Side-chain replacements in a minibinder against NrdR

The target, the transcriptional repressor NrdR of Haemophilus ducreyi: MRCPFCTAEETKVIDSRLAADGYQIRRRRECIGCKERFTTFESAELALPYIIKNNGNREPFDLNKLEVSLNRALEKRPVHADDVDNVISKIIFQLKALGEREVPSKSVGHLAMDGLKQLDKVAYIRFASVYLSFDDIEEFTKEIEKLRE

The starting binder, 72 residues long: NEEDKRLEEEILDLFLMILKEIMKNKKKAGKDGGKVEKIALKKLLRILADGDDDSKEDIKILKKYLKELKAM

This is the structural model for those sequences.
């Protein structure tokens, strides 16, 4: 680990202890160059990623936006609310499991479509028609044909 | 339930058949094909978006639309 004071590339751990009821590791480090000491903490990274839009802009993941889009696609479909909640939970878990700080917005859309494919194929078509923005009918038809097993 | 899944697959089949018919009509229209495609696809997606709780009614509407497209 690089020294924050002199930019030396190497620091050594001189002490390690559990902190925060075992959820963190607190370490004392010493720079091999300048001999300055500092403290570091290690914890799990379980945050949702930021979304990179097509224009390059970054925004935090918006669960409400995802829920609204899914509920619109599933309107009047014979699908239980518990099954919808399970799909949402799976998408959230998959985003966290990527371990990335940023993901493209298309990745979120494809995760949503994967969930809808198993849940209701009409809802999948509704979602894909809005989310994928096909320029021609042949591309759209190819995407819909993926629903055939 | 099994009935809902069967109706879902029938809707999928009709949807794909309608897409193929729109592609045929796009080719027939030549230079106007983009306009024909856009209008027909928008109507198809509106039928699905405005769908009934009774999937049998949706199937009836899709069959009627397919017949209209084949008559063009």
């Amino acid at each position: 680990m690089r020294c924050p004071f002199c930019t030396a590339e190497e620091t050594k751990v001189i002490d390690s202890r559990l902190a925060a009821d075992g959820y963190q590791i607190r370490r004392r480090r010493e720079c091999i160059g300048c001999k300055e000491r500092f403290t570091t903490f290690e914890s799990a990274e379980l945050a949702l990623p930021y979304i990179i839009k097509n224009n390059g802009n970054r925004e935090p993941f918006d669960l409400n936006k995802l829920e609204v889009s899914l509920n619109r696609a599933l309107e009047k479909r014979p699908v239980h609310a518990d099954d919808v909640d399970n799909v949402i939970s799976k998408i959230i878990f998959q985003l966290k499991a990527l371990g990335e700080r940023e993901v493209p917005s298309k990745s979120v859309g494809h995760l949503a479509m994967d969930g809808l494919k198993q849940l209701d194929k009409v809802a999948y078509i509704r979602f894909a028609s809005v989310y994928l923005s096909f320029d021609d009918i042949e591309e759209f038809t190819k995407e819909i044909e993926k629903l055939r097993e | 339930n099994e009935e809902d899944k069967r109706l879902e697959e029938e809707i999928l089949d009709l949807f794909l058949m309608i897409l193929k018919e729109i592609m045929k009509n796009k080719k027939k229209a030549g230079k106007d094909g983009g306009k024909v495609e856009k209008i027909a696809l928008k109507k198809l997606l509106r039928i699905l978006a405005d769908g009934d709780d009774d999937s049998k009614e949706d199937i009836k509407i899709l069959k009627k639309y397919l017949k209209e497209l084949k008559a063009m």

The site is a largely helical surface of the target, with nonpolar V122, I125, I137, F140, I144 and L147 among charged residues such as R77, K121, R126, E138 and R148. The binder meets it mainly with helices 1 and 2. Every residue mentioned with a number above 72 is the target's, and the rest are the binder's. All structures and effects on binding are computed predictions, not measurements. Each trial is compared with the parent sequence, the best design so far.

1. Q: Is the binder predicted to be worse after L48V+A49N+D52K? A: No, it is predicted to bind better, and this becomes the parent sequence. On helix 2, position 48 keeps its backbone hydrogen bond to target R126, while N49 grazes S129 as well as R126. Loop position 52 still only brushes target K76. These small shifts do not explain the gain, and no single replacement can be credited.

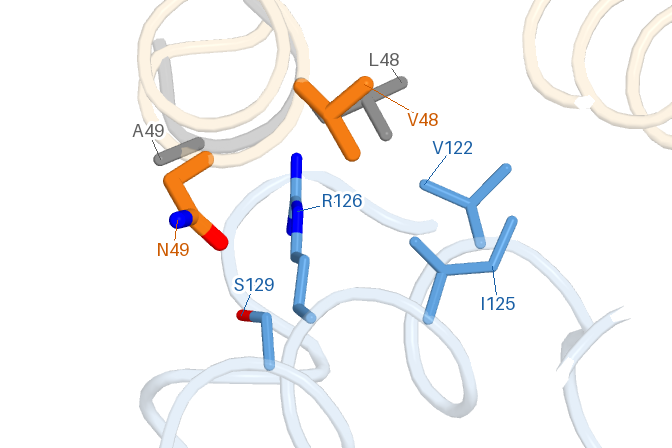
L48V+A49N near target V122, I125, R126 and S129, with old side chains gray, new ones orange and target residues blue. Throughout, dashed lines are the polar contacts of just the one model drawn; the text counts only contacts that most of the models share.

2. Q: Does the M23S variant lose predicted affinity? A: No, predicted affinity is about preserved, and the parent sequence stays. On helix 1, methionine lies against target I137, E138 and T141. Serine gives up that packing for a hydrogen bond to E138, which may be a roughly even trade.

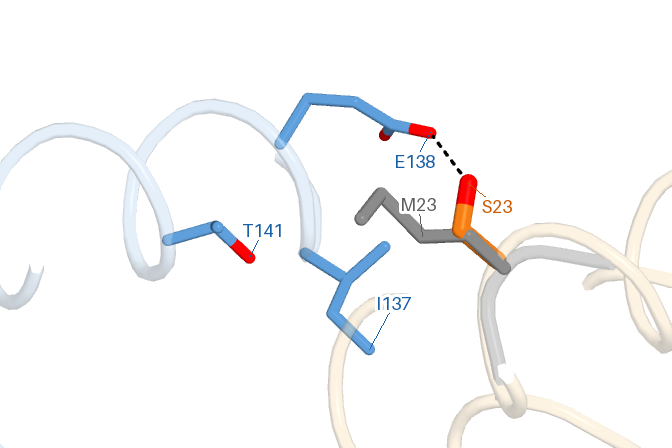
M23S with target I137, E138 and T141.

3. Q: If you tried L19A+M23R, what would you anticipate? A: A slight predicted improvement, and both replacements are carried forward. On helix 1, L19 touches target I137, F140 and T141, whereas alanine reaches only I137. R23 exchanges methionine's packing for a salt bridge with target E138. Charge pairing or relief of crowding could be responsible, but the trial does not separate them.

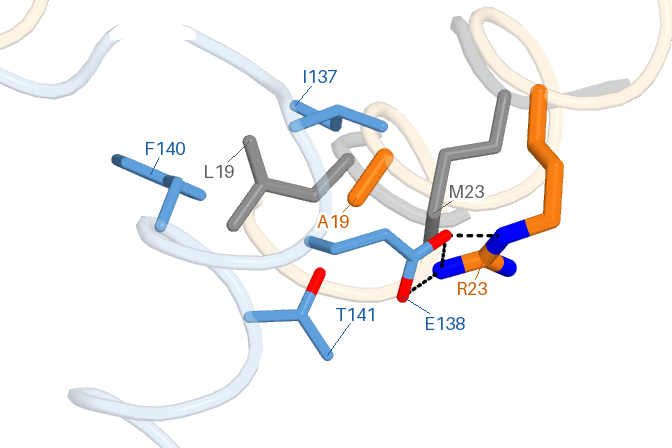
L19A+M23R with target I137, E138, F140 and T141.

4. Q: Is D58M predicted to be a gain-of-affinity replacement? A: Yes, computed affinity improves slightly, and M58 joins the parent sequence. This helix 3 position loses a salt bridge with target R77 and settles against V122, while the backbone of binder D50 gains a hydrogen bond to R126. Covering nonpolar surface is plausibly worth a little more here than the charge pair.

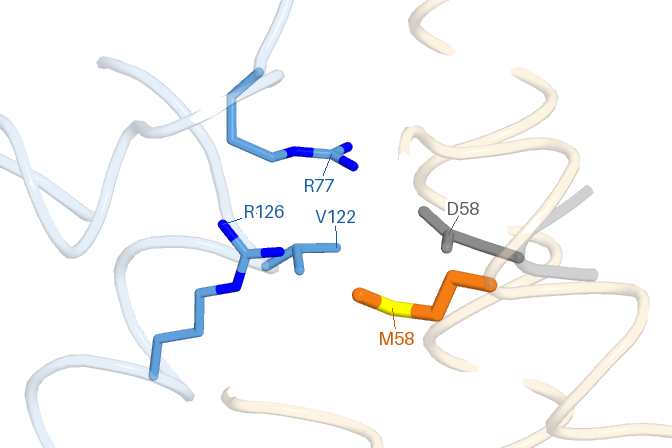
D58M with target R77, V122 and R126.

5. Q: Is L41F+V48L+D53L worth synthesizing if my goal is tighter binding? A: Probably not; predicted binding looks unchanged, so the parent sequence stands. On helix 2, L41 touches target D136, and phenylalanine extends this to F134, D135, I137 and F140. L48 adds target I125, and loop position 53 stays peripheral. Binder F15 loses I125 and I22 loses I137, perhaps offsetting the new contacts.

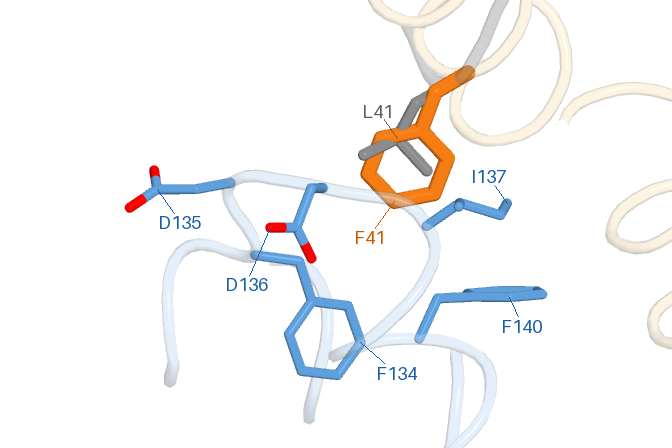
L41F with target F134, D135, D136, I137 and F140.

6. Q: Suppose I introduce F15V+A19V. What happens to binding? A: Predicted binding decreases, and the pair is dropped. On helix 1, the F15 ring nestles among target I125, F140 and I144, but valine reaches only F140. V19 adds contact with target F140 and T141. The likely cost is a hydrophobic patch left underfilled at position 15, although that replacement is not tested alone.

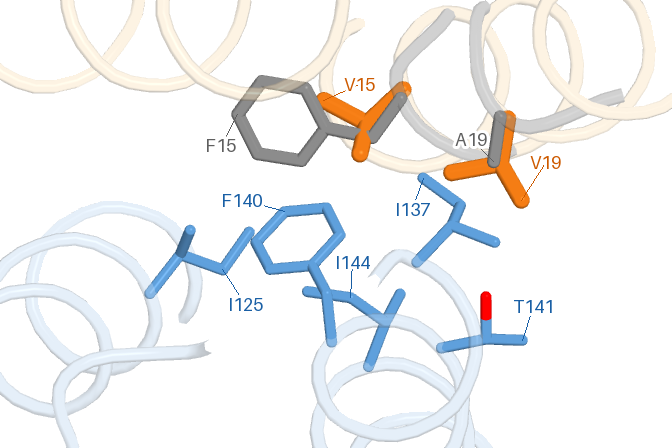
F15V+A19V with target I125, I137, F140, T141 and I144.

7. Q: Is the binder expected to be worse than the parent sequence after A19V+I22V+L44F? A: No, it is expected to bind about the same, and nothing is kept. V19 adds target F140, V22 on helix 1 retains I137, and F44 on helix 2 touches I137 as well as F140. Since V19 is tolerated here, F15V looks the likelier cause of the previous decline.

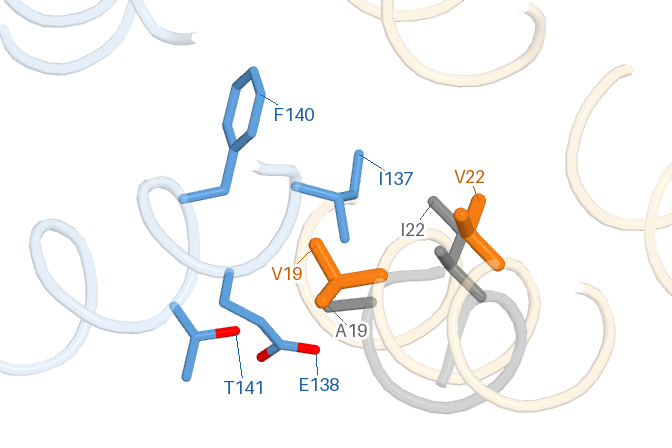
A19V+I22V with target I137, E138, F140 and T141.

8. Q: Does the V48A variant lose modelled affinity? A: No, modelled affinity is essentially preserved, and V48 stays. Alanine gives up valine's packing against target R126 but retains the backbone hydrogen bond, which needs no particular side chain. Neighboring binder N49 now leans on R126 and may compensate.

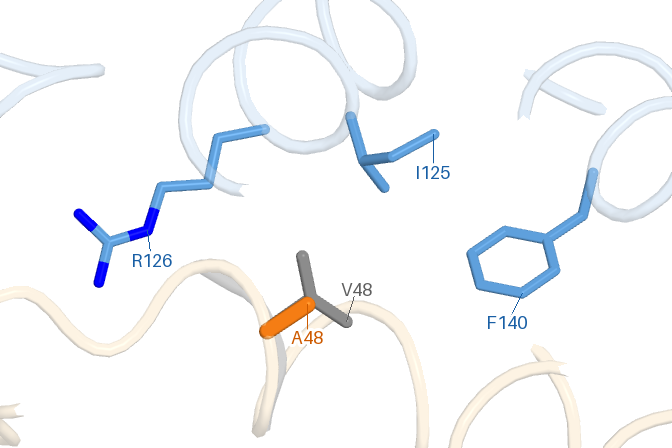
V48A with target I125, R126 and F140.

9. Q: What outcome would you anticipate from A19S+R23K? A: Essentially no predicted change, and neither is carried forward. Serine is small and touches target I137, as alanine does. Lysine keeps the salt bridge with target E138 and trades the hydrogen bond to T141 for contact with I137. Both replacements seem conservative enough to be absorbed.

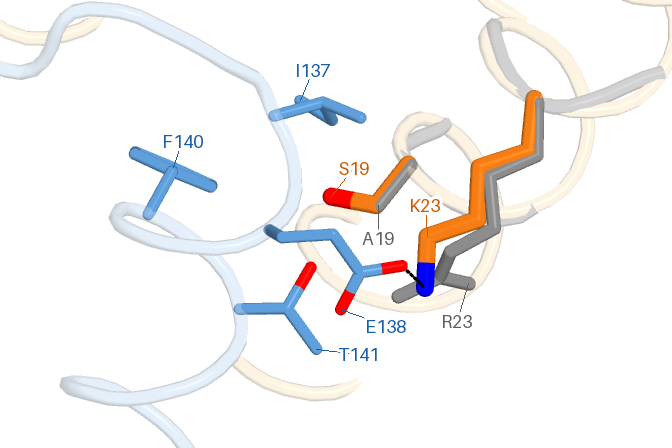
A19S+R23K with target I137, E138, F140 and T141.

10. Q: Is L12Q expected to be a gain-of-affinity replacement? A: No, it slightly reduces predicted affinity, so leucine stays. On helix 1, L12 rests against target K121 and L147, while glutamine keeps only K121. The salt bridge from binder E9 to K121 also goes. A polar amide is probably a poorer match for this nonpolar spot.

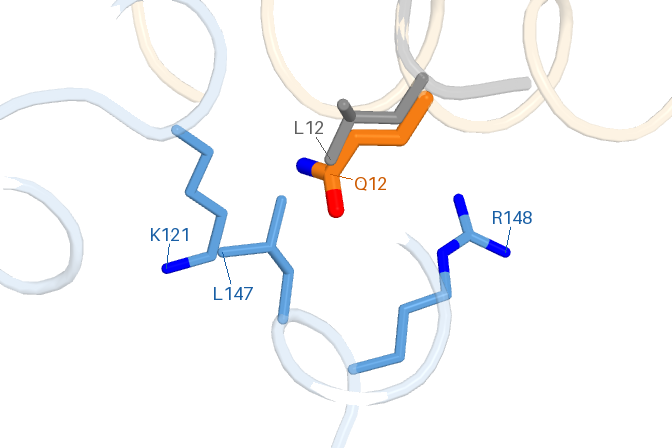
L12Q with target K121, L147 and R148.

11. Q: Is A19F+D54W worth making for tighter binding? A: No, it is predicted to bind far worse and is discarded. F19 reaches beyond target I137 to F140 and I144. Loop residue D54 only skims target K76 and R77, whereas W54 lies against V122, I125 and R126 and makes a backbone hydrogen bond to R77. Meanwhile binder D4 loses P78, and E8 and E9 lose their polar links to K121. The large rings may force the binder to sit differently, though either or both could be at fault.

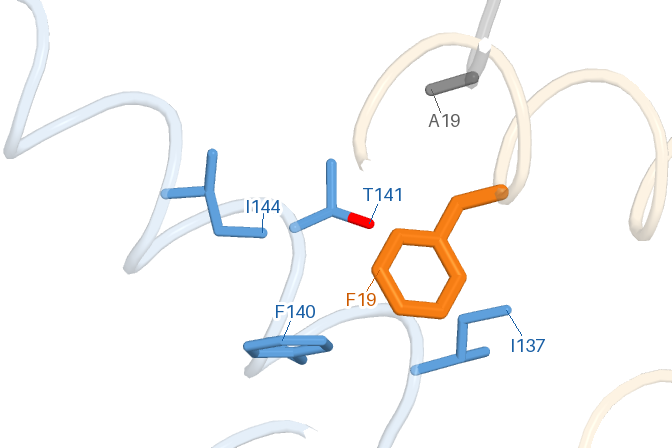
A19F with target I137, F140, T141 and I144.

12. Q: If I introduce V48W, what happens to binding? A: Modelled binding decreases, and valine is retained. Tryptophan keeps the backbone hydrogen bond to target R126 but shifts its packing to V122 and I125. Contacts along helix 1 rearrange, with L12 losing target L147, F15 losing I125 and I22 losing I137 as others form. The bulky indole appears to compete with that helix for space.

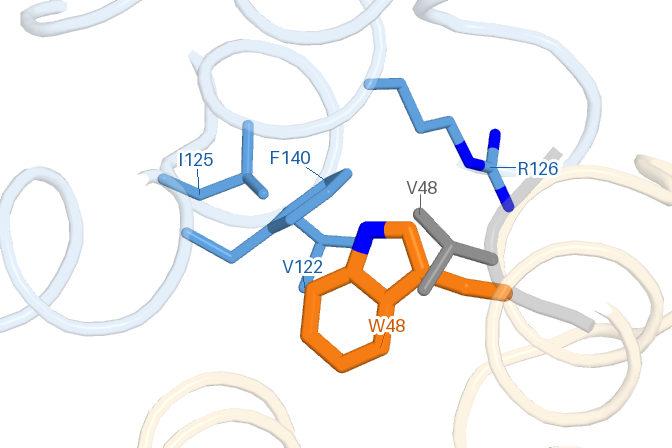
V48W with target V122, I125, R126 and F140.

13. Q: Is the binder predicted to be worse after R23Y? A: No, it is predicted to bind about the same, and R23 remains. Arginine has a salt bridge with target E138 and a hydrogen bond to T141, while tyrosine finds no lasting partner. Those polar contacts therefore seem dispensable, which cautions against crediting them with the gain in trial 3.

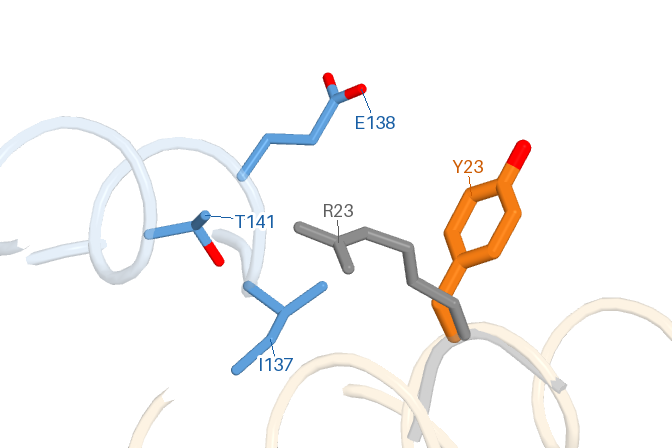
R23Y with target I137, E138 and T141.

14. Q: Does V48L+D53L lose computed affinity? A: No, computed affinity holds about level, and the parent sequence is unchanged. L48 keeps target R126 and adds I125, but binder F15 loses I125, so one contact may simply substitute for another. Position 53 hardly reaches target K76 and R126 with either side chain.

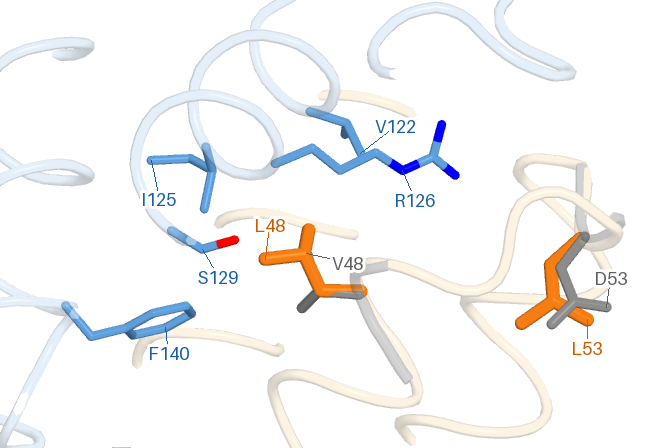
V48L+D53L with target V122, I125, R126, S129 and F140.

15. Q: If you tried E9W+I22V+E37V, what would you expect? A: Essentially no change in predicted binding, and none is adopted. On helix 1, W9 lies against target K121 and R148 in place of glutamate's salt bridges, and V22 nearly loses I137. On helix 2, V37 replaces a hydrogen bond to the backbone of target I137 with nonpolar contact. New packing may balance the lost polar interactions.

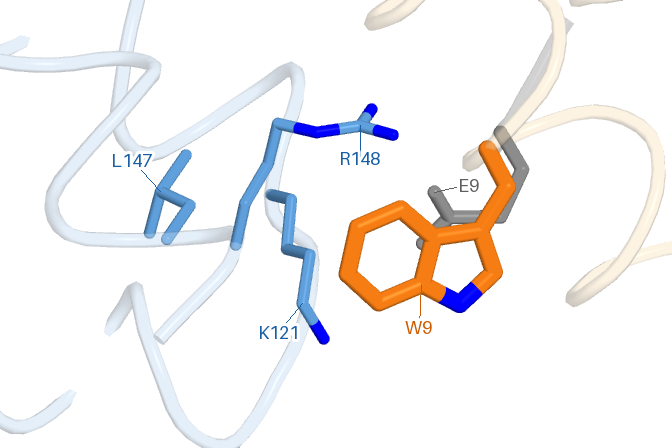
E9W with target K121, L147 and R148.

16. Q: Does D4F+V48Q bring a predicted gain of affinity? A: No, predicted affinity is about unchanged, and the pair is left out. Position 4, early in helix 1, touches target P78 either way. Q48 keeps valine's contacts and adds hydrogen bonds to target S129 and the R126 backbone. Binder N49 loses its own bond to S129 and F15 loses I125, possibly cancelling any benefit.

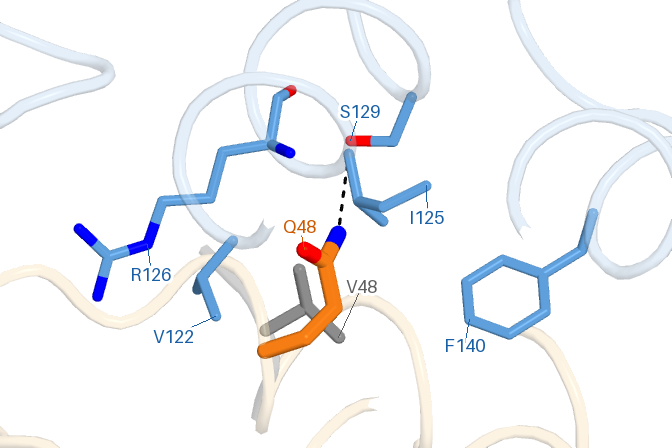
V48Q with target V122, I125, R126, S129 and F140.

17. Q: Is D13W worth synthesizing for tighter binding? A: Probably not; modelled binding looks unchanged, and D13 stays. This helix 1 aspartate forms a salt bridge with target R148, whereas tryptophan makes no consistent contact. Binder E9 also lets go of R148, suggesting that charge pairing at this edge contributes little.

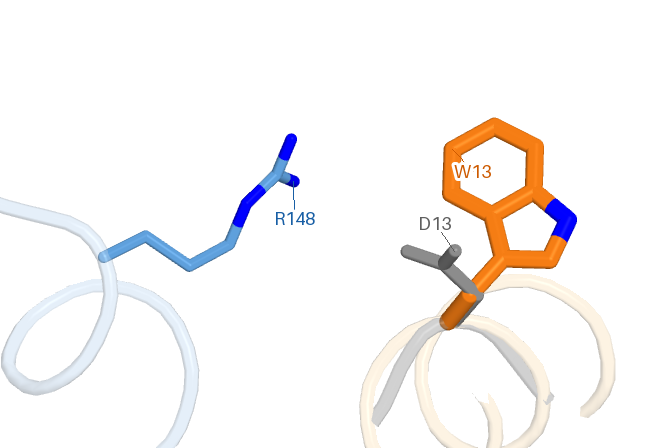
D13W with target R148.

18. Q: Suppose I introduce A19I+D50Q. What happens to binding? A: Predicted binding stays put, as does the parent sequence. I19 touches target F140 in addition to I137, while loop position 50 loses its backbone hydrogen bond to R126. The effects may cancel, or both may be small.

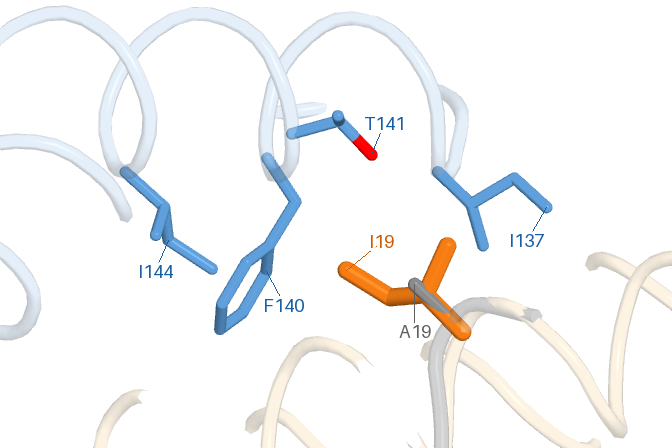
A19I with target I137, F140, T141 and I144.

The best design overall is the parent sequence from trial 4, carrying L19A+M23R+L48V+A49N+D52K+D58M. It is predicted to bind far better than the start, and its interface is modelled with confidence.

Its sequence: NEEDKRLEEEILDLFLMIAKEIRKNKKKAGKDGGKVEKIALKKLLRIVNDGKDDSKEMIKILKKYLKELKAM

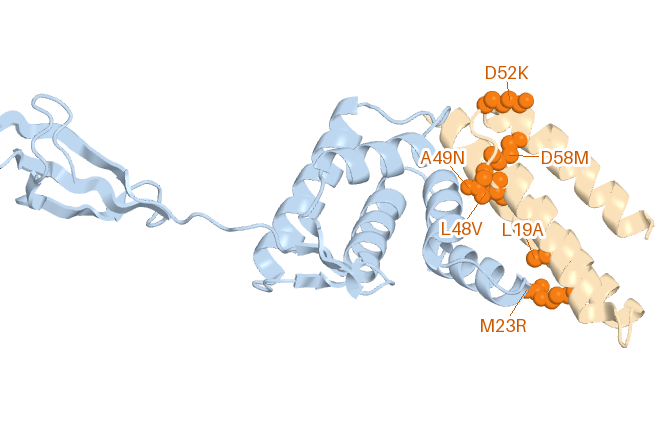
The final complex, with the target pale blue, the binder pale orange and side chains that differ from the start as orange spheres.

What does this target want from a binder? The predictions favor a nonpolar center with side chains of fitting size: an aromatic ring at binder position 15 against target I125, F140 and I144, leucine at 12 beside L147, and methionine rather than aspartate at 58 against V122. Binder L44 and L45 also cover F140, though their contributions are not isolated. V48, N49 and K52 are favored as a group, in a stretch that hydrogen-bonds to target R126 and S129, and A19 and R23 are favored as a pair.

The predictions leave some freedom. Position 48 accepts alanine, valine, leucine or glutamine, and position 19 accepts alanine, serine, valine or isoleucine in the combinations tried. Salt bridges to target E138 or R148 can be given up with little computed effect. What the predictions disfavor is a polar glutamine at 12, tryptophan at 48, large rings at 19 and 54 together and, most likely, shrinking F15. Added bulk can touch more of the target and still lower predicted affinity, apparently by disturbing the fit of helix 1.